# Side-chain swaps in a minibinder against an Amycolatopsis PadR-domain protein

The target is a transcription regulator PadR N-terminal domain-containing protein from Amycolatopsis.

Target sequence: MRAAREMDRLATTFLIGGTDARFTAVALRRDTGLRSSRMLPLLDEMKRLGWITTEWPETDPARAQCYYRLTERGREELSDA

Starting binder: GEIEEAKRRIRAVLAEFERLEPAVFREFEAFAAASERAGEHINAPLFPNQMYDRMTRGQRKTVLKILIRLNALLQLLYRLRAAAQ

This is the structural model for those sequences.
């Protein structure tokens, strides 16, 4: 299943970064080698499951840049996979 | 001090990596050197995901544990160096 390997690439990237690392979509694409059309639905699913969260820097609204971060739930559940 | 202790711990983790998975370690070493030259230390993974596809499941578990420890130490070292400037 290609989708399962693609999810594994994302999970690996987040796990290596830990809960303190913040990633843009661009950085995640670079690190995983995934195209946006493949990666974005996976990120949405991970967010729905509570494994990652999005952050929007409130001190810089002009950028409107979204960051992804691993949650503690994500760290625990993805480490078991 | 703290910088030298962090470096010592990093060397120990790298030695463990080389001992446990020498072939993977060689590819990782080349990637890490290239990333260091490019100055990509923040939030960057420590090896290209294409290596991941060539590893067995057991190798992946071993390497993942090593890289989690290594990345934490590299981030610590980065913060210590930045604070020293």
């Amino acid at each position: 299943m290609r989708a399962a390997r693609e999810m594994d690439r994302l999970a690996t990237t987040f796990l290596i970064g830990g809960t303190d690392a913040r990633f843009t979509a661009v950085a995640l694409r670079r690190d995983t080698g995934l195209r946006s059309s493949r990666m974005l639905p996976l990120l949405d699913e991970m967010k729905r499951l509570g494994w990652i969260t999005t952050e929007w820097p409130e001190t810089d609204p002009a950028r409107a840049q979204c960051y992804y971060r691993l949650t503690e739930r994500g760290r625990e559940e993805l480490s078991d996979a | 001090g703290e910088i030298e202790e962090a470096k010592r711990r990093i060397r120990a983790v790298l030695a463990e990596f080389e001992r446990l998975e020498p072939a993977v370690f060689r590819e990782f070493e080349a990637f890490a050197a290239a990333s260091e030259r490019a100055g990509e230390h923040i939030n960057a993974p420590l090896f290209p995901n294409q290596m991941y596809d060539r590893m067995t499941r057991g190798q992946r578990k071993t390497v993942l544990k090593i890289l989690i420890r290594l990345n934490a130490l590299l981030q610590l070292l980065y913060r210590l160096r930045a604070a020293a400037q």

All structures and outcomes are computed, not measured, with each effect drawn from comparing predicted interfaces.

## 1. L20R

Variant L20R is predicted to bind about as well as its parent, the starting design. Binder position 20 is in helix 1, and neither leucine nor the positively charged arginine makes steady target contact there. The swap is not kept.

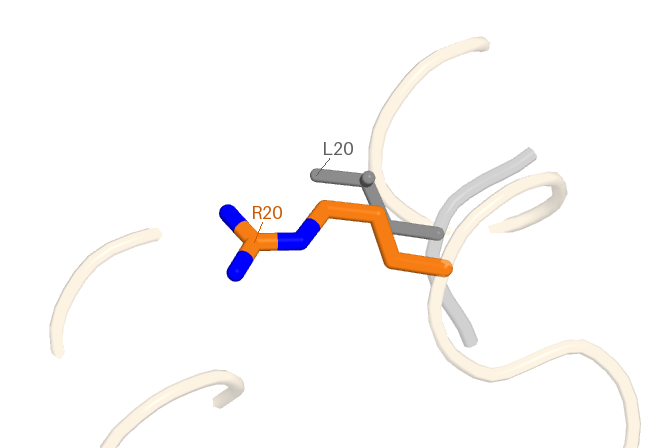
L20R, with no target residue near enough to draw; close-ups show the old side chain in gray, the new in orange and target residues in blue. Here and below, any dashes link polar atoms that lie close in one sampled model; the text counts only contacts that most of the models share.

## 2. A12E

If A12E is made, the binder is expected to bind about equally well. This helix 1 position has no steady target contact as alanine or glutamate. Elsewhere, binder R60 no longer sits near the like-charged target R5, with no evident benefit. The parent stays.

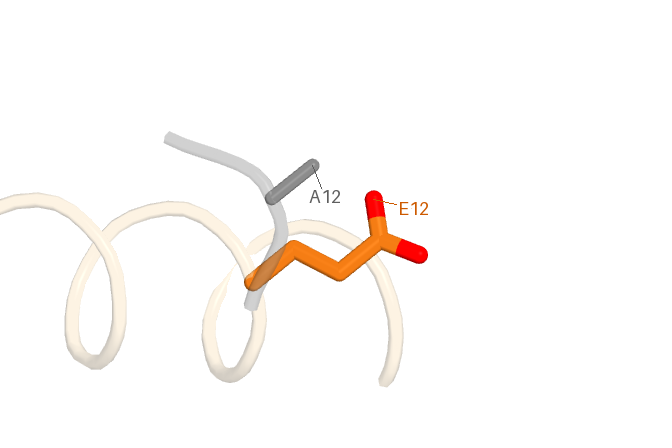
A12E, with no target residue close enough to show.

## 3. N43L

For N43L, the predicted effect on binding is roughly neutral. Binder N43 sits in a loop against target F23. Leucine could suit an aromatic neighbor, but the variant's placement is too uncertain to tell whether they meet. It is set aside.

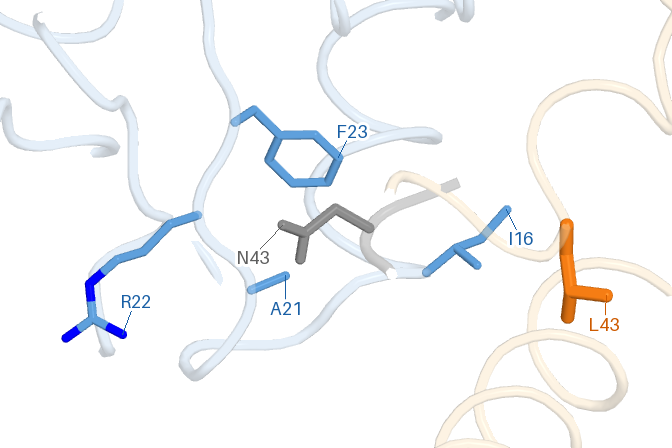
N43L laid onto the parent's pose, with target I16, A21, R22 and F23.

## 4. F47D/L67I

F47D/L67I is predicted to be unfavorable for binding. Binder F47, in helix 3, has no steady target contact, while L67, in helix 4, rests on target I16. Aspartate might repel nearby target D31, or the beta-branched isoleucine might fit I16 less well. With no reliable pose, neither swap can be singled out, and both are dropped.

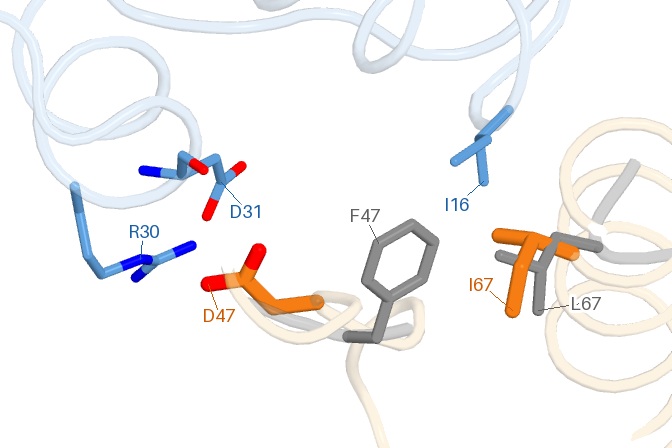
F47D/L67I laid onto the parent's pose, with target I16, R30 and D31.

## 5. N43L/N49L

Once N43L/N49L is made, the predicted interaction stays near the parent's level. Besides N43's contact with target F23, this puts helix 3 contacts at stake: binder N49 lies against target R9 and T32 and hydrogen-bonds to the D31 backbone. A leucine side chain cannot form that bond, but the pose is too doubtful to show what compensates. The parent stays.

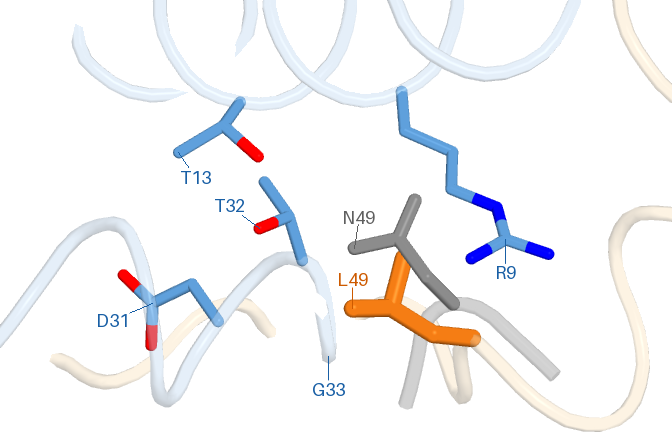
N49L, with target R9, T13, D31, T32 and G33.

## 6. F47Q

Engineered into the parent, F47Q tightens predicted binding. Where phenylalanine had no steady contact, glutamine hydrogen-bonds to the backbone of target T13 and lies against T13, I16 and D31. The binder shifts, bringing its P45 onto target G17 and its P48 onto target I16.

The move costs binder N49 its bond to the target D31 backbone, binder Y52 its packing on target T12, and binder D53 its salt bridge to target R9. The new polar anchor and proline packing apparently outweigh these losses. F47Q is carried forward.

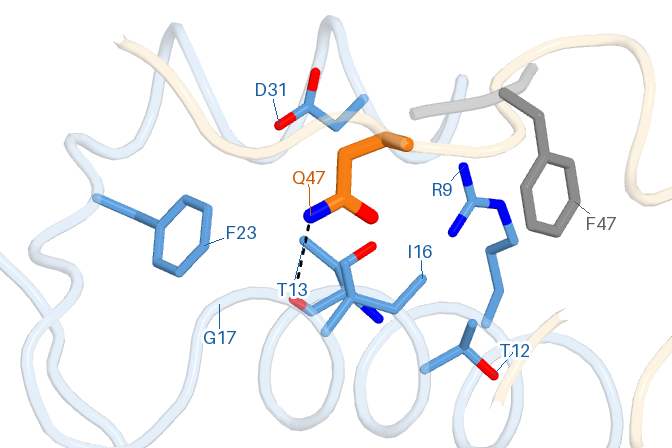
F47Q, with target R9, T12, T13, I16, G17, F23 and D31.

## 7. N49H/D53W

Variant N49H/D53W is predicted to be a weaker binder. In helix 3, N49 only grazes target R9, R30 and D31, and H49 has no steady contact. Binder D53 forms a salt bridge with target R5, which W53 trades for packing on target R9 and T12.

Binder Y52 loses its hydrogen bond to target D8, Q47 leaves target T13, and P48 leaves target I16, despite some gains elsewhere. Bulk may be a poor substitute for charge pairing here, though the swaps' effects cannot be separated. Neither is kept.

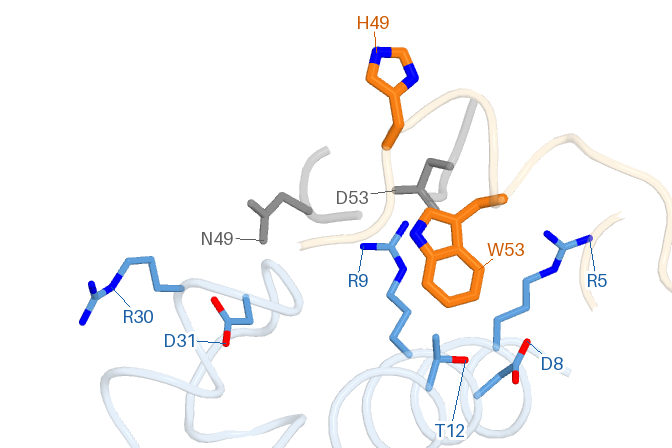
N49H/D53W, with target R5, D8, R9, T12, R30 and D31.

## 8. N49Q/I68T

If N49Q/I68T is made, the binder is expected to bind much worse. Glutamine lengthens the lightly engaged binder N49, while threonine replaces I68, which packs from helix 4 onto target L15 and I16. A smaller, polar residue on that hydrophobic patch is a plausible cause, but it is not tested alone and no dependable pose emerges. Both are discarded.

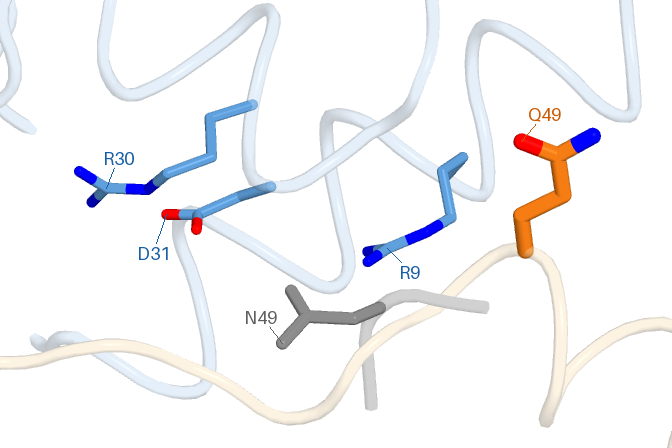
N49Q laid onto the parent's pose, with target R9, R30 and D31.

## 9. L46A/Q47R

For L46A/Q47R, the predicted effect is strongly unfavorable. In helix 3, binder L46 just brushes target I16, while Q47 bonds to the target T13 backbone and contacts T13, I16 and D31. A long, charged arginine may not fit glutamine's niche, and alanine removes hydrophobic bulk beside it. The uncertain pose leaves both explanations open. The parent stays.

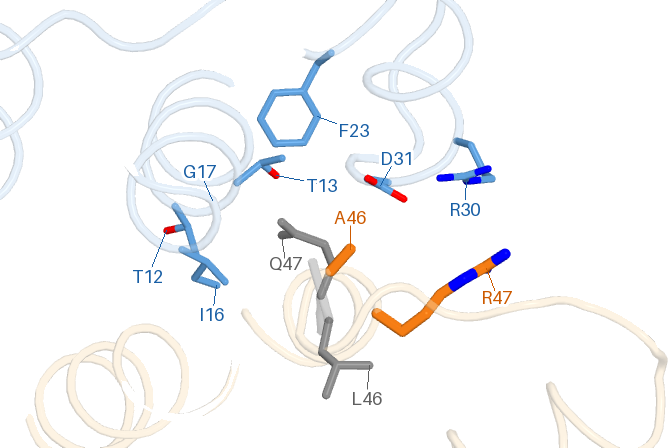
L46A/Q47R, with target T12, T13, I16, G17, F23, R30 and D31.

## 10. R81E

R81E is predicted to be unfavorable for binding. This charge reversal in helix 4 has no steady target contact before or after. Elsewhere, binder Y52 loses its hydrogen bond to target D8 but packs on T12, binder N49 settles on target D31, and binder D53 regains target R9. These mixed changes do not clearly explain the decline. The swap is dropped.

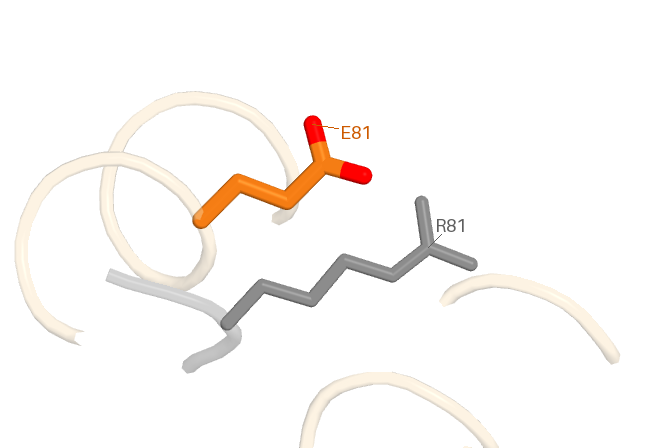
R81E, with no target residue within drawing range.

## 11. R60M

Once R60M is made, the predicted interaction weakens. Binder R60, in helix 4, only skims target R5. Methionine removes that meeting of like charges and lies against target D8, whose charge it cannot complement. Binder Y52 gives up its bond to D8 for bonds to the target R9 and T13 backbones, and binder N71 stops packing on target I16. Those rearrangements may account for the loss. R60 stays.

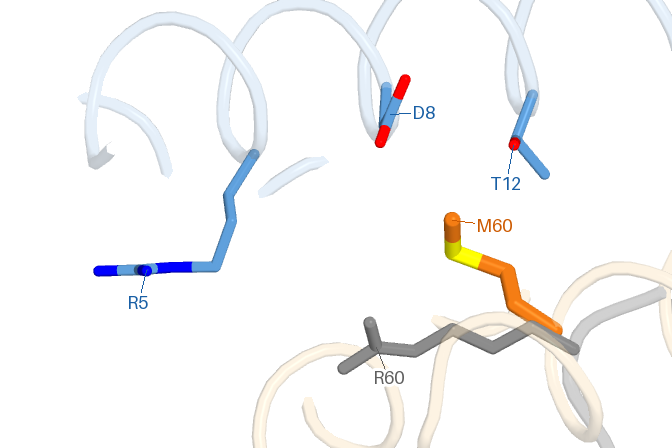
R60M, with target R5, D8 and T12.

## 12. A12E

Engineered into the Q47 parent, A12E tightens predicted binding. Binder position 12 still makes no steady target contact, so the contacts offer no explanation. The same swap was neutral in variant 2, suggesting an indirect effect that depends on the background. E12 joins Q47 in the parent.

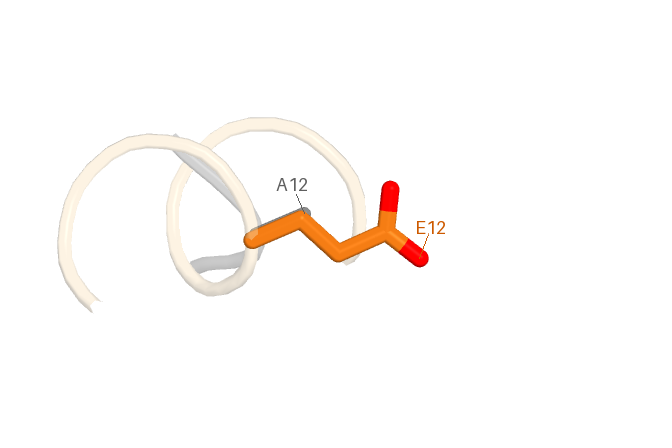
A12E, with no target residue near enough to appear.

## 13. P48H/R81E

Variant P48H/R81E is predicted to be a poorer binder. Binder P48, in helix 3, rests on target I16, whereas H48 lies against target R30 and hydrogen-bonds to its backbone. Position 81 again has no steady contact.

As the pose shifts, binder N71 gains a bond to the target I16 backbone, but binder P45 leaves target G17 and F23, and Q47 loses its bond to the target T13 backbone. That looks like a poor trade, although R81E may contribute too. Neither swap is kept.

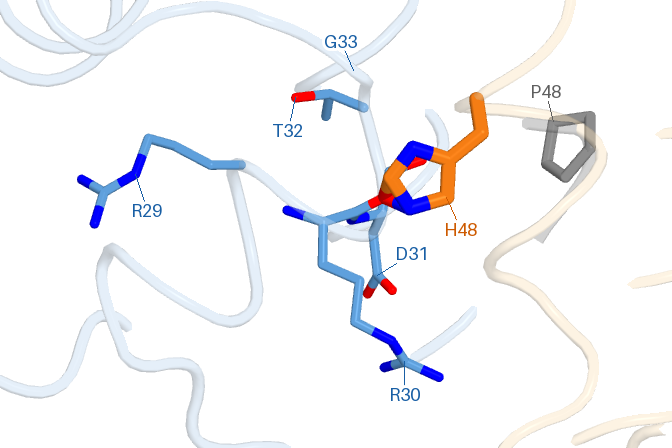
P48H, with the old binder laid onto the new pose and target R29 through G33 drawn.

## 14. L20R/P48H

If L20R/P48H is made, the binder is expected to bind far worse. Position 20 stays clear of the target. Binder H48 again abandons target I16 to bond with the R30 backbone, touching R30 and D31. The shifted pose gives binder N43, A44 and Q47 new packing, but the same P45 contacts and Q47 hydrogen bond disappear. The repetition points toward H48 without clearing R20. The parent stays.

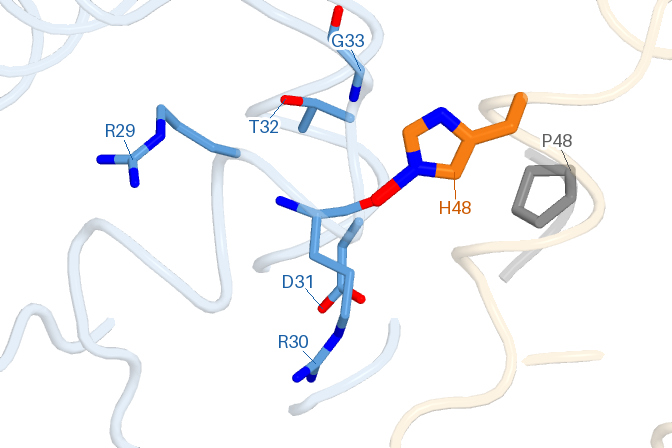
P48H beside target R29 through G33, with the old binder overlaid on the new pose.

## 15. R81E

For R81E on the E12/Q47 parent, the predicted effect is strongly unfavorable. Binder R81 has no steady target contact, and the variant cannot be placed reliably, so no particular contact explains this. Given variant 10, an indirect effect on the binder's charge or fold is possible. R81 is retained.

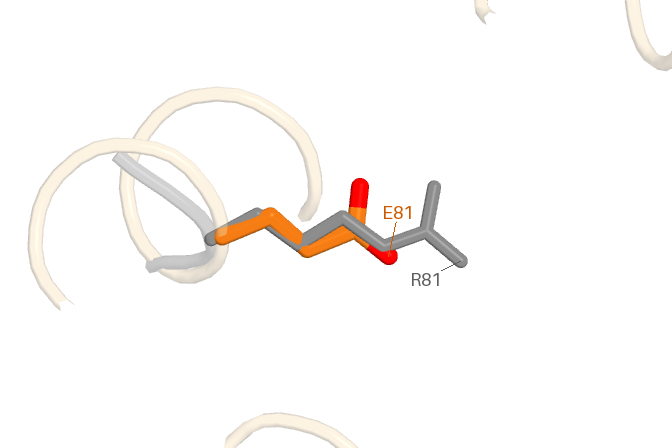
R81E laid onto the parent's pose, with no target residue close enough to draw.

## 16. P48H

P48H alone is predicted to be highly unfavorable for binding. Histidine again leaves target I16 for R30 and its backbone. Binder R60 gains a salt bridge to target D8, and N71 bonds to the target I16 backbone. Yet binder P45 loses target G17 and F23, and Q47 loses its target T13 bond. In this parent, histidine is enough to shift the pose, apparently undoing what glutamine provided. It is not kept.

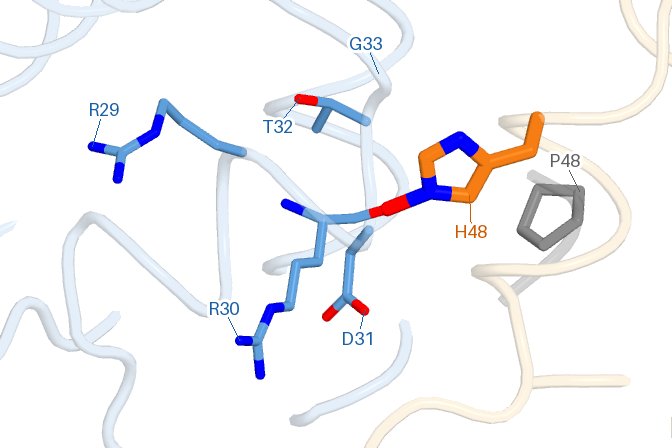
P48H with target R29 through G33, the old binder superimposed on the new pose.

## 17. L20R

Once L20R is made in this parent, the predicted interaction is badly undermined. Binder L20 has no steady target contact, and the variant has no trustworthy pose. Leucine may support the binder's own fold, but the swap was neutral in variant 1, so any such need depends on context. L20 stays.

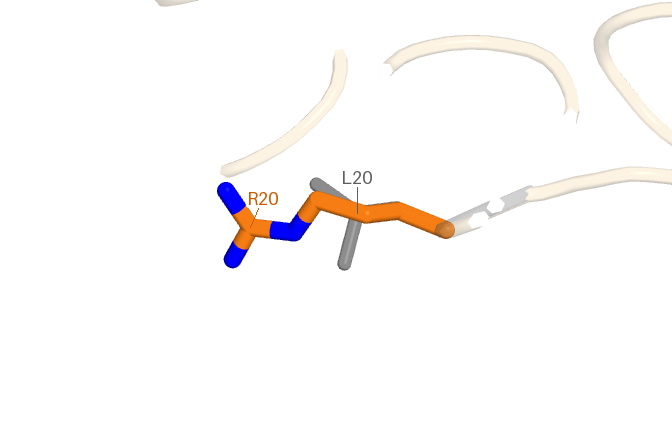
L20R, with no target residue near enough to show.

## 18. Q47F/P48H

Engineered into the parent, Q47F/P48H greatly tightens predicted binding. Binder position 47 returns to phenylalanine, giving up its contacts with target T13, I16 and D31. The pose shifts, and H48 now packs on target T12 and I16, where proline touched only I16. Binder P45 moves from target G17 and F23 onto T13 and I16, and binder N43 hydrogen-bonds to target D31.

Variant 16 differs only in having Q47, and variant 2 only in having P48, and both fare much less well. The gain therefore seems to need F47 and H48 together. Perhaps, without glutamine occupying the surface around target T13 and I16, helix 3 can seat the histidine ring there. Both swaps are carried forward.

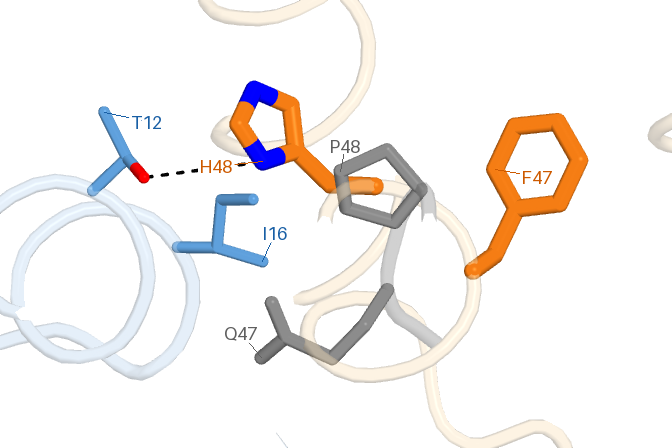
Q47F/P48H, with the old binder laid onto the new pose and target T12 and I16 drawn.

## 19. L46R

Variant L46R is predicted to bind about as well as the parent. Binder L46 lies against target D31. Arginine keeps that contact and adds a salt bridge, but also presses against the positively charged target R30. Attraction and repulsion may cancel, and a new hydrogen bond from binder N49 to target R9 brings no clear gain. L46 stays.

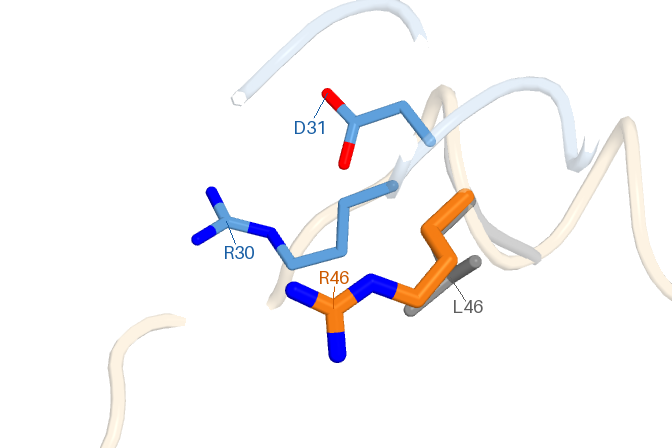
L46R, with target R30 and D31.

## What the predictions favor

The best design is variant 18, which differs from the start by A12E/P48H and is predicted to bind far better, with a confidently modelled interface.

Final binder: GEIEEAKRRIREVLAEFERLEPAVFREFEAFAAASERAGEHINAPLFHNQMYDRMTRGQRKTVLKILIRLNALLQLLYRLRAAAQ

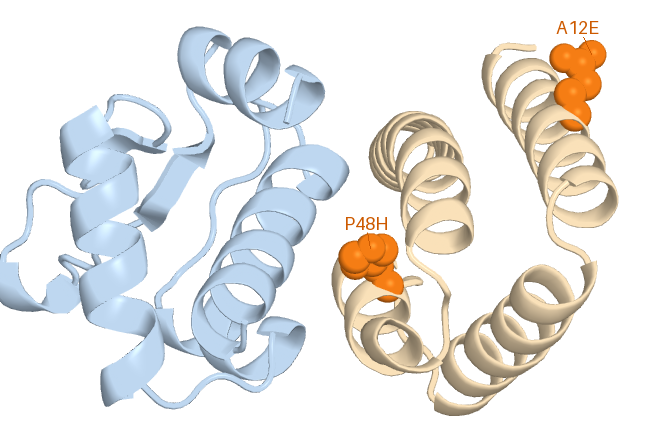
The final complex, with the target pale blue, the binder pale orange and the side chains that differ from the start as orange spheres.

The predictions favor hydrophobic cover around target L15 and I16. Binder L64, L67 and I68 supply it from helix 4, and N71 adds a hydrogen bond to the I16 backbone. From helix 3, the compact rings of P45 and H48 cover target I16 and the neighboring T12 and T13. Histidine at 48 is favored beside F47, even though that phenylalanine makes no steady target contact.

Around this patch, the modelled interface uses polar partners. Binder Y52 lies along target R5, D8 and R9 and hydrogen-bonds to D8, a bond lost in several weaker variants. The acidic binder D53 pairs with target R9. Binder N43 bonds to target D31, and N49 to target T13 and the D31 backbone. Position 46 accepts leucine or arginine beside target D31.

The predictions argue against H48 beside Q47, methionine at 60 and glutamate at 81. They also advise caution with arginine at 20, whose effect depends on the background. D47, R47, W53, I67 and T68 appear only in unfavorable pairs, so they are suspect without being individually implicated.